Biochemist: The target is the regulatory protein RecX from Bifidobacterium, possibly just one domain of it: MRLLDAADRPSGALRDRLIDKGYDDETVAAVVDRLIEVGLVDDESYAQSAVRYCVGRLMGYRGAVMELARKGVDRPLAERVCDEARMSGVFEDAAWELGRRSAAKTQGMDPKVRKRRFWSSGGRKGHDAETLRAVAHELFD

The starting design is a 65-residue minibinder: MKKSEEEEIEENLEYIKKQRKRYLEKKEKALKLIEDVDNPQIKSLYYEYEPLMYEDYIRAIKKVQ

Where do they meet?

Structural biologist: Two binder helices lie against the target's nonpolar Leu14, Leu18, Val31, Leu35 and Leu40, bordered by its charged Asp8, Arg9, Arg17 and Lys21. Every structure and binding outcome here is a computed prediction, with no assay behind it.

Biochemist: Which way does predicted affinity move with Gln19→Arg/Leu45→Phe in the binder?

Structural biologist: Sharply downward. Gln19 only grazes target Asp5, while Leu45, in the second helix, nestles among target Leu18, Tyr23, Thr27, Val28 and Val31. A phenyl ring may crowd that spot, but the mutant has no reliable pose to check.

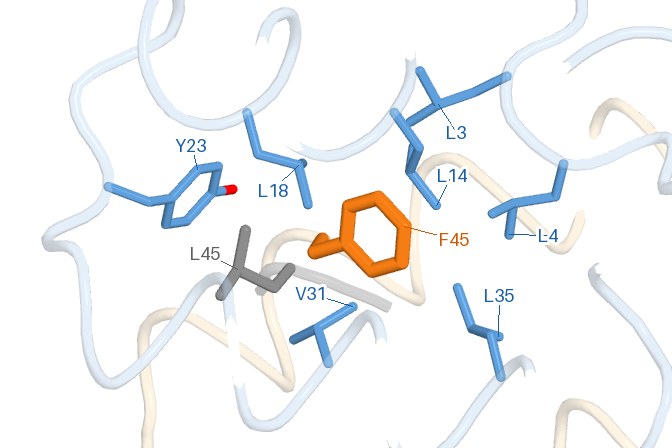
Leu45→Phe near target Leu18, Tyr23 and Val31, with the old side chain gray, the new one orange and target residues blue. In every panel, a dashed line is a polar contact in that particular model; some don't hold up in repeat predictions, and the text doesn't count them.

Biochemist: Is Lys29→Asn/Leu52→Tyr predicted to bind more strongly or weakly than the running best, still our starting design?

Structural biologist: Much more weakly. Binder Lys29 lies along target Val38 and Leu40 and hydrogen-bonds to the Val38 backbone; Leu52 rests against target Arg9 and Arg17. Asparagine may be too short or tyrosine too bulky, though the new arrangement is uncertain.

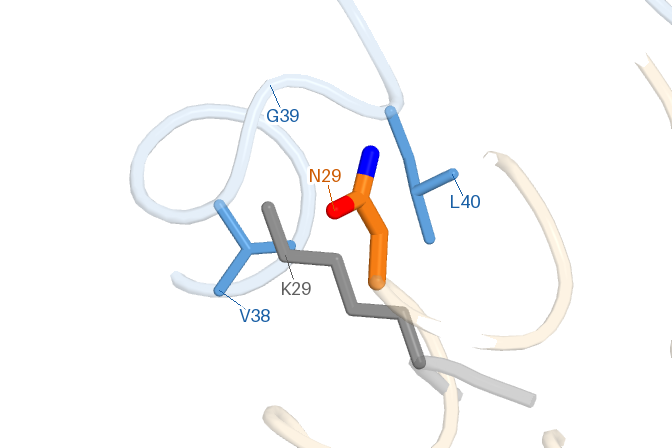
Lys29→Asn beside target Val38 and Leu40.

Biochemist: Rate Tyr49→Asp/Asp56→Pro: does it help, hurt or leave predicted binding alone?

Structural biologist: It hurts badly. Binder Tyr49 occupies a pocket of target Leu14, Leu35, Leu40 and Val41, and Asp56 salt-bridges target Arg9. No convincing complex emerges. Burying a carboxylate is costly, and proline disrupts helices, so either could be responsible.

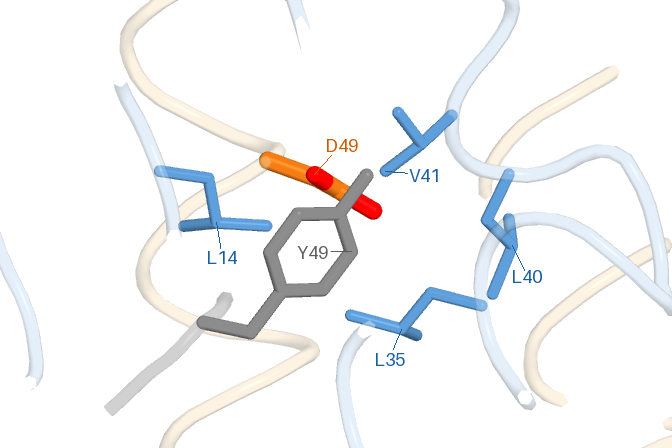
Tyr49→Asp laid onto the earlier pose, near target Leu14, Leu35, Leu40 and Val41.

Biochemist: Where does Tyr46→Phe/Tyr49→Val take predicted affinity?

Structural biologist: Essentially nowhere, so neither is kept. Phe46 retains the contacts with target Val31 and Leu35 and adds Arg34. The smaller Val49 reaches only Leu35 in its pocket. New contacts elsewhere, including binder Met53 against target Leu40, may compensate.

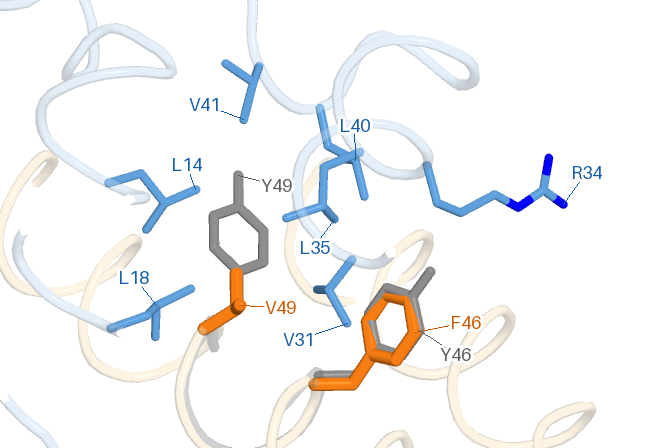
Tyr46→Phe/Tyr49→Val among target Leu14, Val31, Arg34, Leu35 and Leu40.

Biochemist: Is Glu11→Pro/Lys26→Tyr a stronger or weaker binder in the predictions?

Structural biologist: Far weaker. In the binder's first helix, Glu11 hardly meets target Met1, but Lys26 salt-bridges target Asp8 and lies against Leu40. Tyrosine cannot supply that charge, and proline may distort the helix. The mutant's position is unresolved.

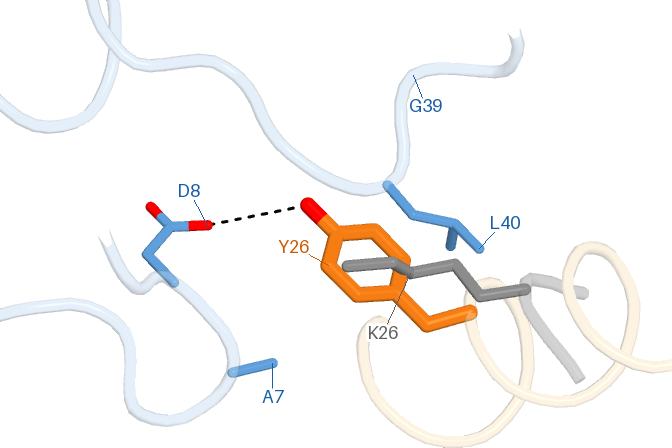
Lys26→Tyr near target Asp8 and Leu40.

Biochemist: How do the predictions rate Tyr49→Phe/Lys63→Gln?

Structural biologist: It helps, and becomes the running best. Phe49 keeps the pocket contacts while giving up a hydrogen bond to the target Leu40 backbone, so the hydroxyl seems dispensable. Lys63 merely brushed target Leu3 and Leu4; Gln63 settles against both and hydrogen-bonds to the Leu4 backbone. Either substitution could explain the gain.

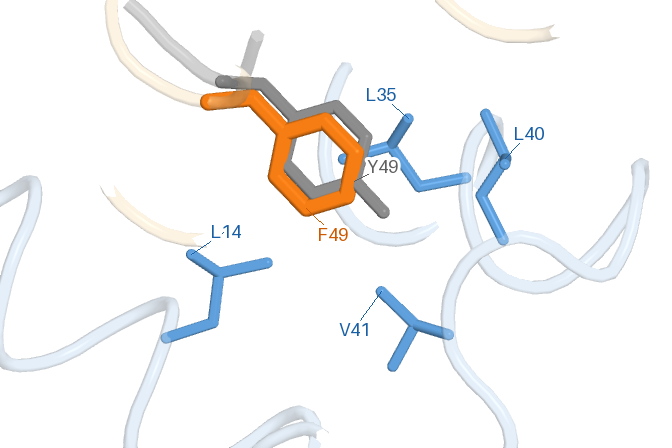
Tyr49→Phe among target Leu14, Leu35, Leu40 and Val41.

Biochemist: Which direction does modelled affinity go with Ala30→Lys/Tyr46→Met?

Structural biologist: Steeply down, with no dependable pose. Binder Ala30 sits just short of target Leu40, a greasy neighbor for a new charge. Methionine also removes the ring covering target Val31 and Leu35, perhaps fitting them less well.

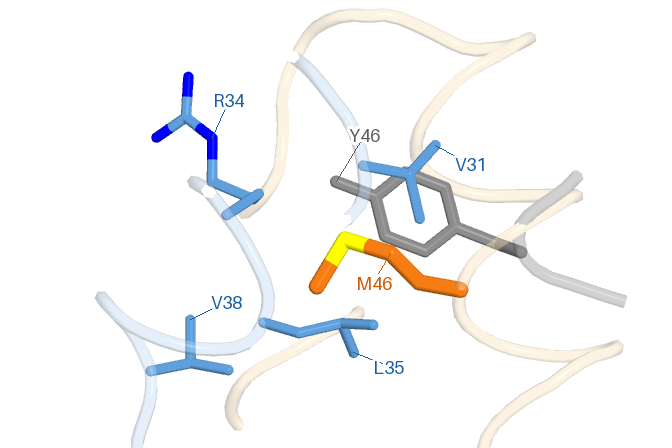
Tyr46→Met near target Val31, Arg34 and Leu35.

Biochemist: Is Lys26→Leu/Arg59→Trp expected to be stronger or weaker than the running best?

Structural biologist: Considerably weaker. Leucine cannot preserve the salt bridge to target Asp8. Binder Arg59 hydrogen-bonds to the target Ala7 backbone, albeit near the like-charged Arg9. Removing that repulsion apparently cannot offset the losses, though no trustworthy structure shows them.

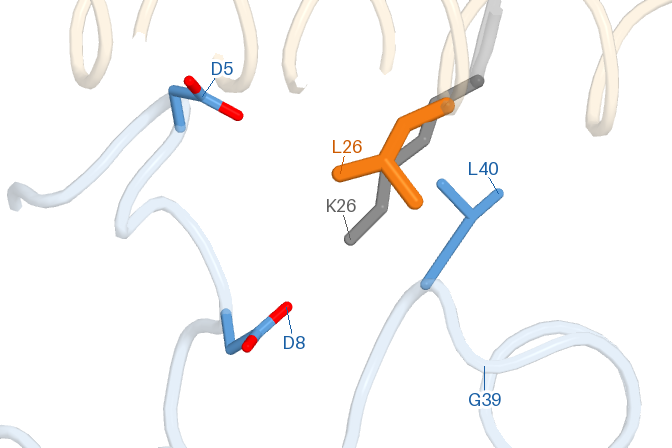
Lys26→Leu near target Asp8 and Leu40.

Biochemist: Does Arg22→Lys/Glu48→Leu help or hurt predicted binding?

Structural biologist: It hurts greatly. Lys22 keeps the charge but loses arginine's salt bridge to target Asp8. Leu48 still touches target Lys21 and Tyr23, without glutamate's salt bridge to the former or hydrogen bond to the latter. Binder Ser44 also loses its bond to Tyr23. These polar partners seem to need more than simple contact.

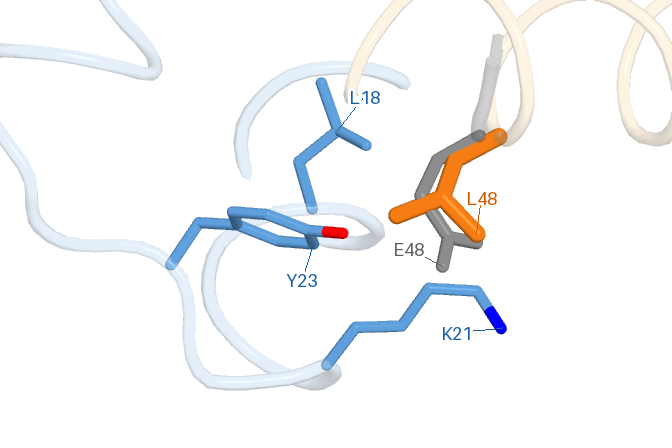
Glu48→Leu beside target Leu18, Lys21 and Tyr23.

Biochemist: Which way does Leu52→Arg/Gln63→Met shift computed affinity?

Structural biologist: A long way down. Binder Leu52 packs against target Arg9, Arg17 and Leu18, where another arginine would probably be repelled. Methionine lacks the amide Gln63 offers the target Leu4 backbone. Both are inferences, since the mutant cannot be placed confidently.

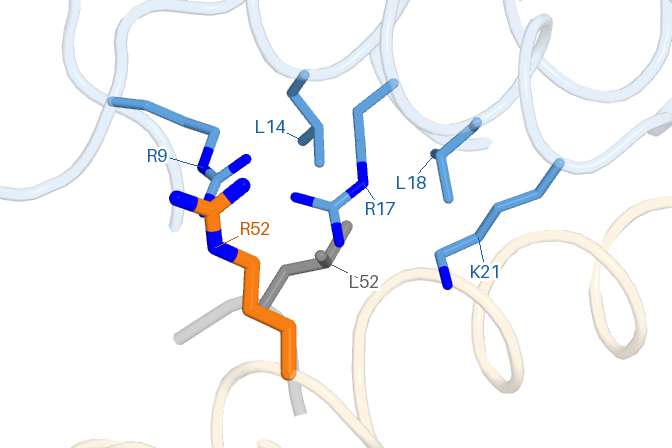
Leu52→Arg laid onto the earlier pose, near target Arg9, Arg17 and Leu18.

Biochemist: Is Asp36→Glu/Ser44→Lys predicted to be stronger or weaker?

Structural biologist: Neither; it is about on par, and the running best stands. Asp36 has no steady partner, and Glu36 only skims target Arg34. Lys44 trades serine's hydrogen bond to target Tyr23 for packing against it, suggesting that bond is replaceable.

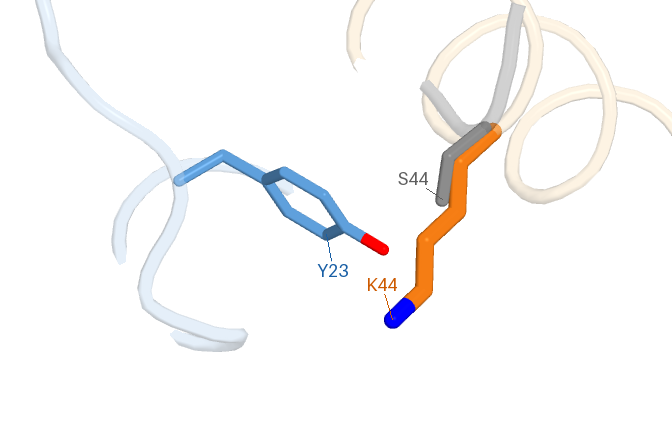
Ser44→Lys beside target Tyr23.

Biochemist: What is the predicted verdict on Tyr46→Lys/Gln63→Asn?

Structural biologist: It hurts substantially, and the docking becomes uncertain. Lysine puts a charge where the ring covered target Val31 and Leu35, close to the positive Arg34. Asparagine keeps the amide but may fall short of target Leu4.

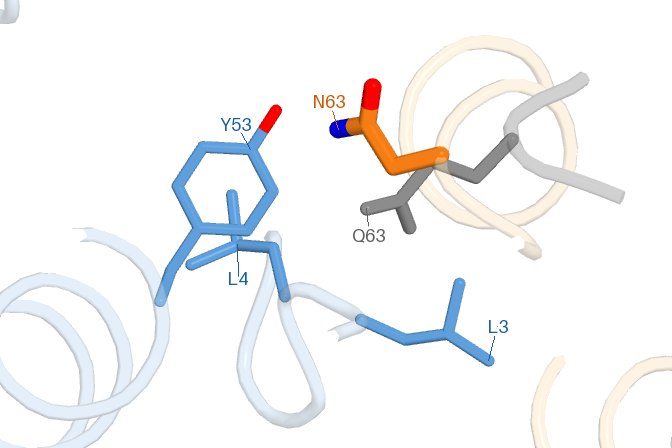
Gln63→Asn laid onto the earlier pose, near target Leu3 and Leu4.

Biochemist: Where does predicted affinity head with Arg22→Pro/Tyr46→Leu?

Structural biologist: Far downward. Proline removes the charge that pairs with target Asp8 and probably strains the first helix. Leucine may cover target Val31 and Leu35 less well than a ring, but without a credible pose I cannot separate the effects.

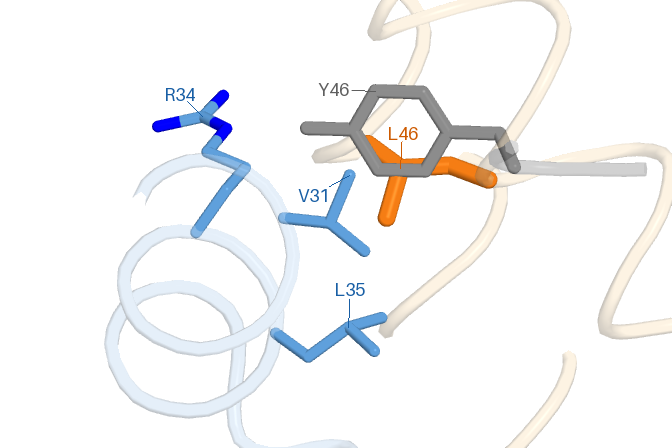
Tyr46→Leu near target Val31, Arg34 and Leu35.

Biochemist: Does Leu33→Phe/Asp56→Ile come out stronger or weaker in the predictions?

Structural biologist: Much weaker, with no settled binding mode. Binder Leu33 leans on target Arg34, where phenylalanine may be too large. Isoleucine relieves Asp56's proximity to the like-charged target Asp8, but cannot reproduce its salt bridge and backbone hydrogen bond with Arg9.

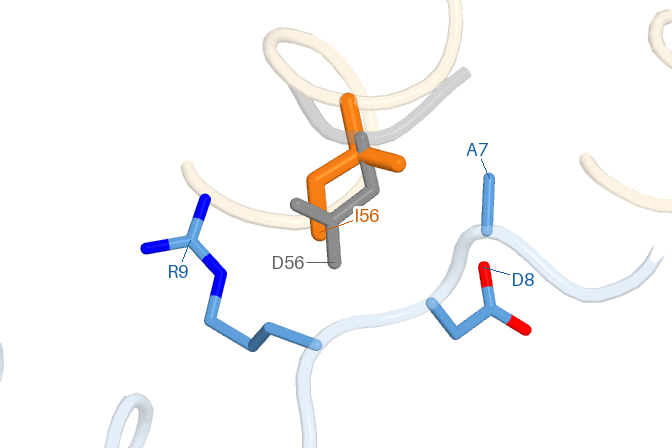
Asp56→Ile laid onto the earlier pose, near target Ala7, Asp8 and Arg9.

Biochemist: Rate Gln19→Lys/Lys26→Met for predicted binding.

Structural biologist: It hurts severely. Met26 still packs against target Leu40, but the Asp8 salt bridge is gone, suggesting lysine's charge matters. Lys19 also loses the hydrogen bond that Gln19 makes to the target Asp5 backbone in the running best, and binder Arg59 lets go of target Ala7.

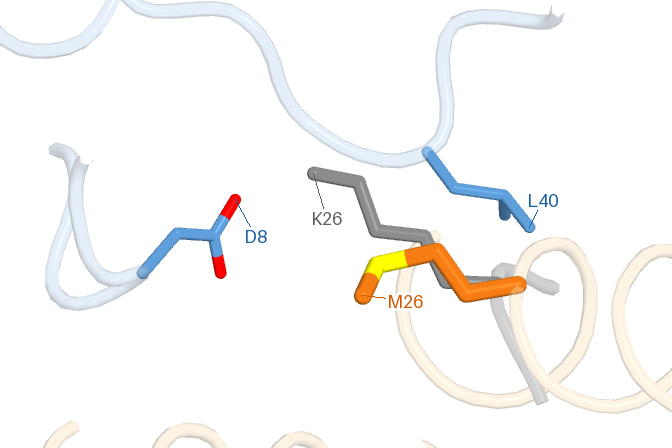
Lys26→Met beside target Asp8 and Leu40.

Biochemist: Which way does modelled affinity move with Leu33→Ile/Leu45→Val?

Structural biologist: Upward, making this the running best. Position 33 switches from target Arg34 to the nonpolar Val38. Val45 loses target Val28 but keeps Leu18, Tyr23, Thr27 and Val31, while binder Glu48 now reaches Leu18. The helices may sit more snugly, although binder Ser44 loses its bond to Tyr23.

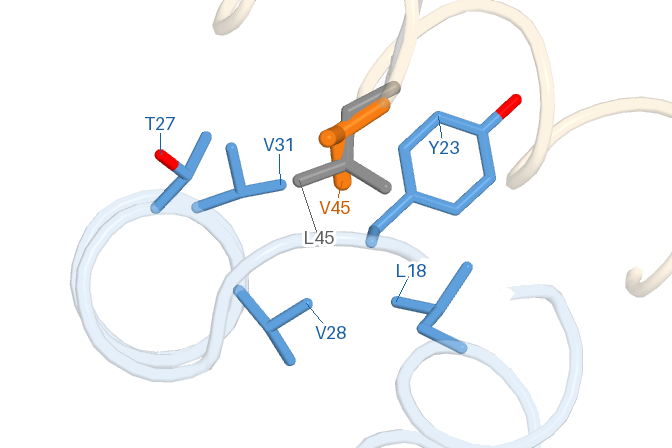
Leu45→Val among target Leu18, Tyr23, Thr27, Val28 and Val31.

Biochemist: Is Tyr46→Trp/Glu55→Tyr a stronger or weaker predicted binder than that?

Structural biologist: Far weaker. Trp46 adds target Leu40 to its contacts with Val31, Arg34 and Leu35. However, Tyr55 forfeits glutamate's salt bridges to target Arg9 and Arg17, and binder Leu52 loses its hold on Leu18 and its backbone bond to Arg9. Those losses plausibly outweigh the extra packing.

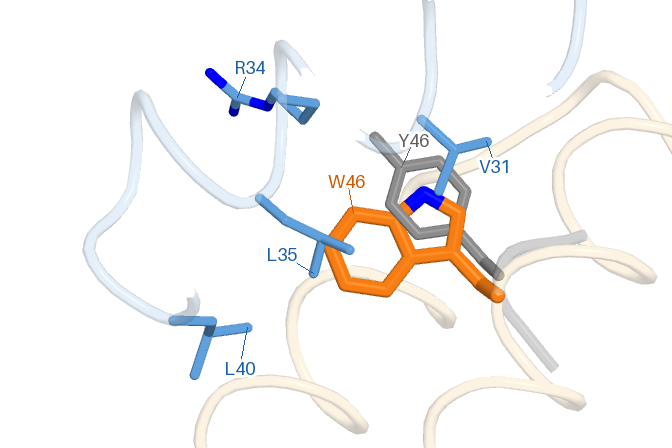
Tyr46→Trp among target Val31, Arg34, Leu35 and Leu40.

Biochemist: Does Ala30→Leu/Ile42→Ala help or hurt in the predictions?

Structural biologist: It helps, and both are carried forward. Leu30 packs against target Leu40, which alanine scarcely reached. Position 42 only brushes target Thr27 and Val31 either way. Binder Val45 trades target Thr27 for Val28, and Asp56 loses its bond to the Arg9 backbone. The added nonpolar contact is a likely contributor, though it is not isolated.

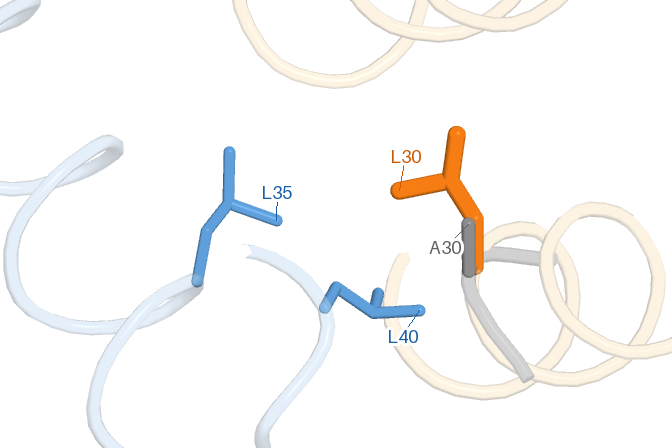
Ala30→Leu near target Leu35 and Leu40.

Biochemist: And which way does predicted affinity go with Leu52→Tyr/Glu55→Gln?

Structural biologist: Sharply down. Tyr52 abandons target Arg9, Arg17 and Leu18 and merely grazes Ala6, while neutral Gln55 loses both salt bridges and finds no steady partner. Added bulk and lost charge may together displace the helix.

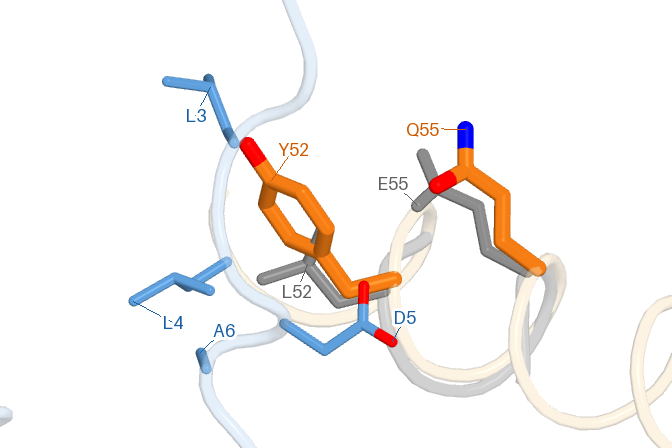
Leu52→Tyr/Glu55→Gln with the old binder laid onto the new pose, near target Leu3, Leu4, Asp5 and Ala6.

Biochemist: Which design is best overall?

Structural biologist: The one carrying Ala30→Leu/Leu33→Ile/Ile42→Ala/Leu45→Val/Tyr49→Phe/Lys63→Gln. It is predicted to bind far better than the start, with a confidently modelled interface.

Its sequence is: MKKSEEEEIEENLEYIKKQRKRYLEKKEKLLKIIEDVDNPQAKSVYYEFEPLMYEDYIRAIKQVQ

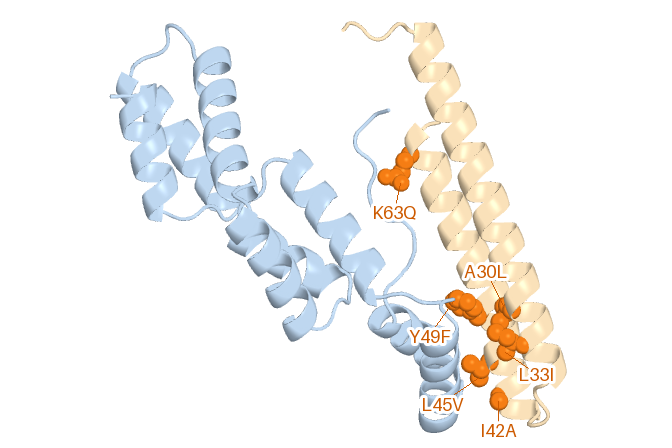
The whole final complex, with the target pale blue, the binder pale orange and side chains that differ from the start as orange spheres.

Biochemist: So what does this target want from a binder?

Structural biologist: The predictions favor a closely fitted nonpolar core. That means binder Phe49 in the pocket of target Leu14, Leu35, Leu40 and Val41, a tyrosine or phenylalanine at 46 over target Val31, and aliphatic side chains at binder positions 30, 33, 45 and 52.

Around it they favor complementary charges: binder Arg22 and Lys26 for target Asp8, Glu48 for target Lys21, Glu55 for target Arg9 and Arg17, and Asp56 for target Arg9. Binder Lys29 and Gln63 add hydrogen bonds to the target backbone.

They disfavor removing those charges, putting charges into the core, proline within the helices, and aromatic bulk at binder 33, 45 or 52. Since every mutant pairs two substitutions, each single-position preference remains an inference.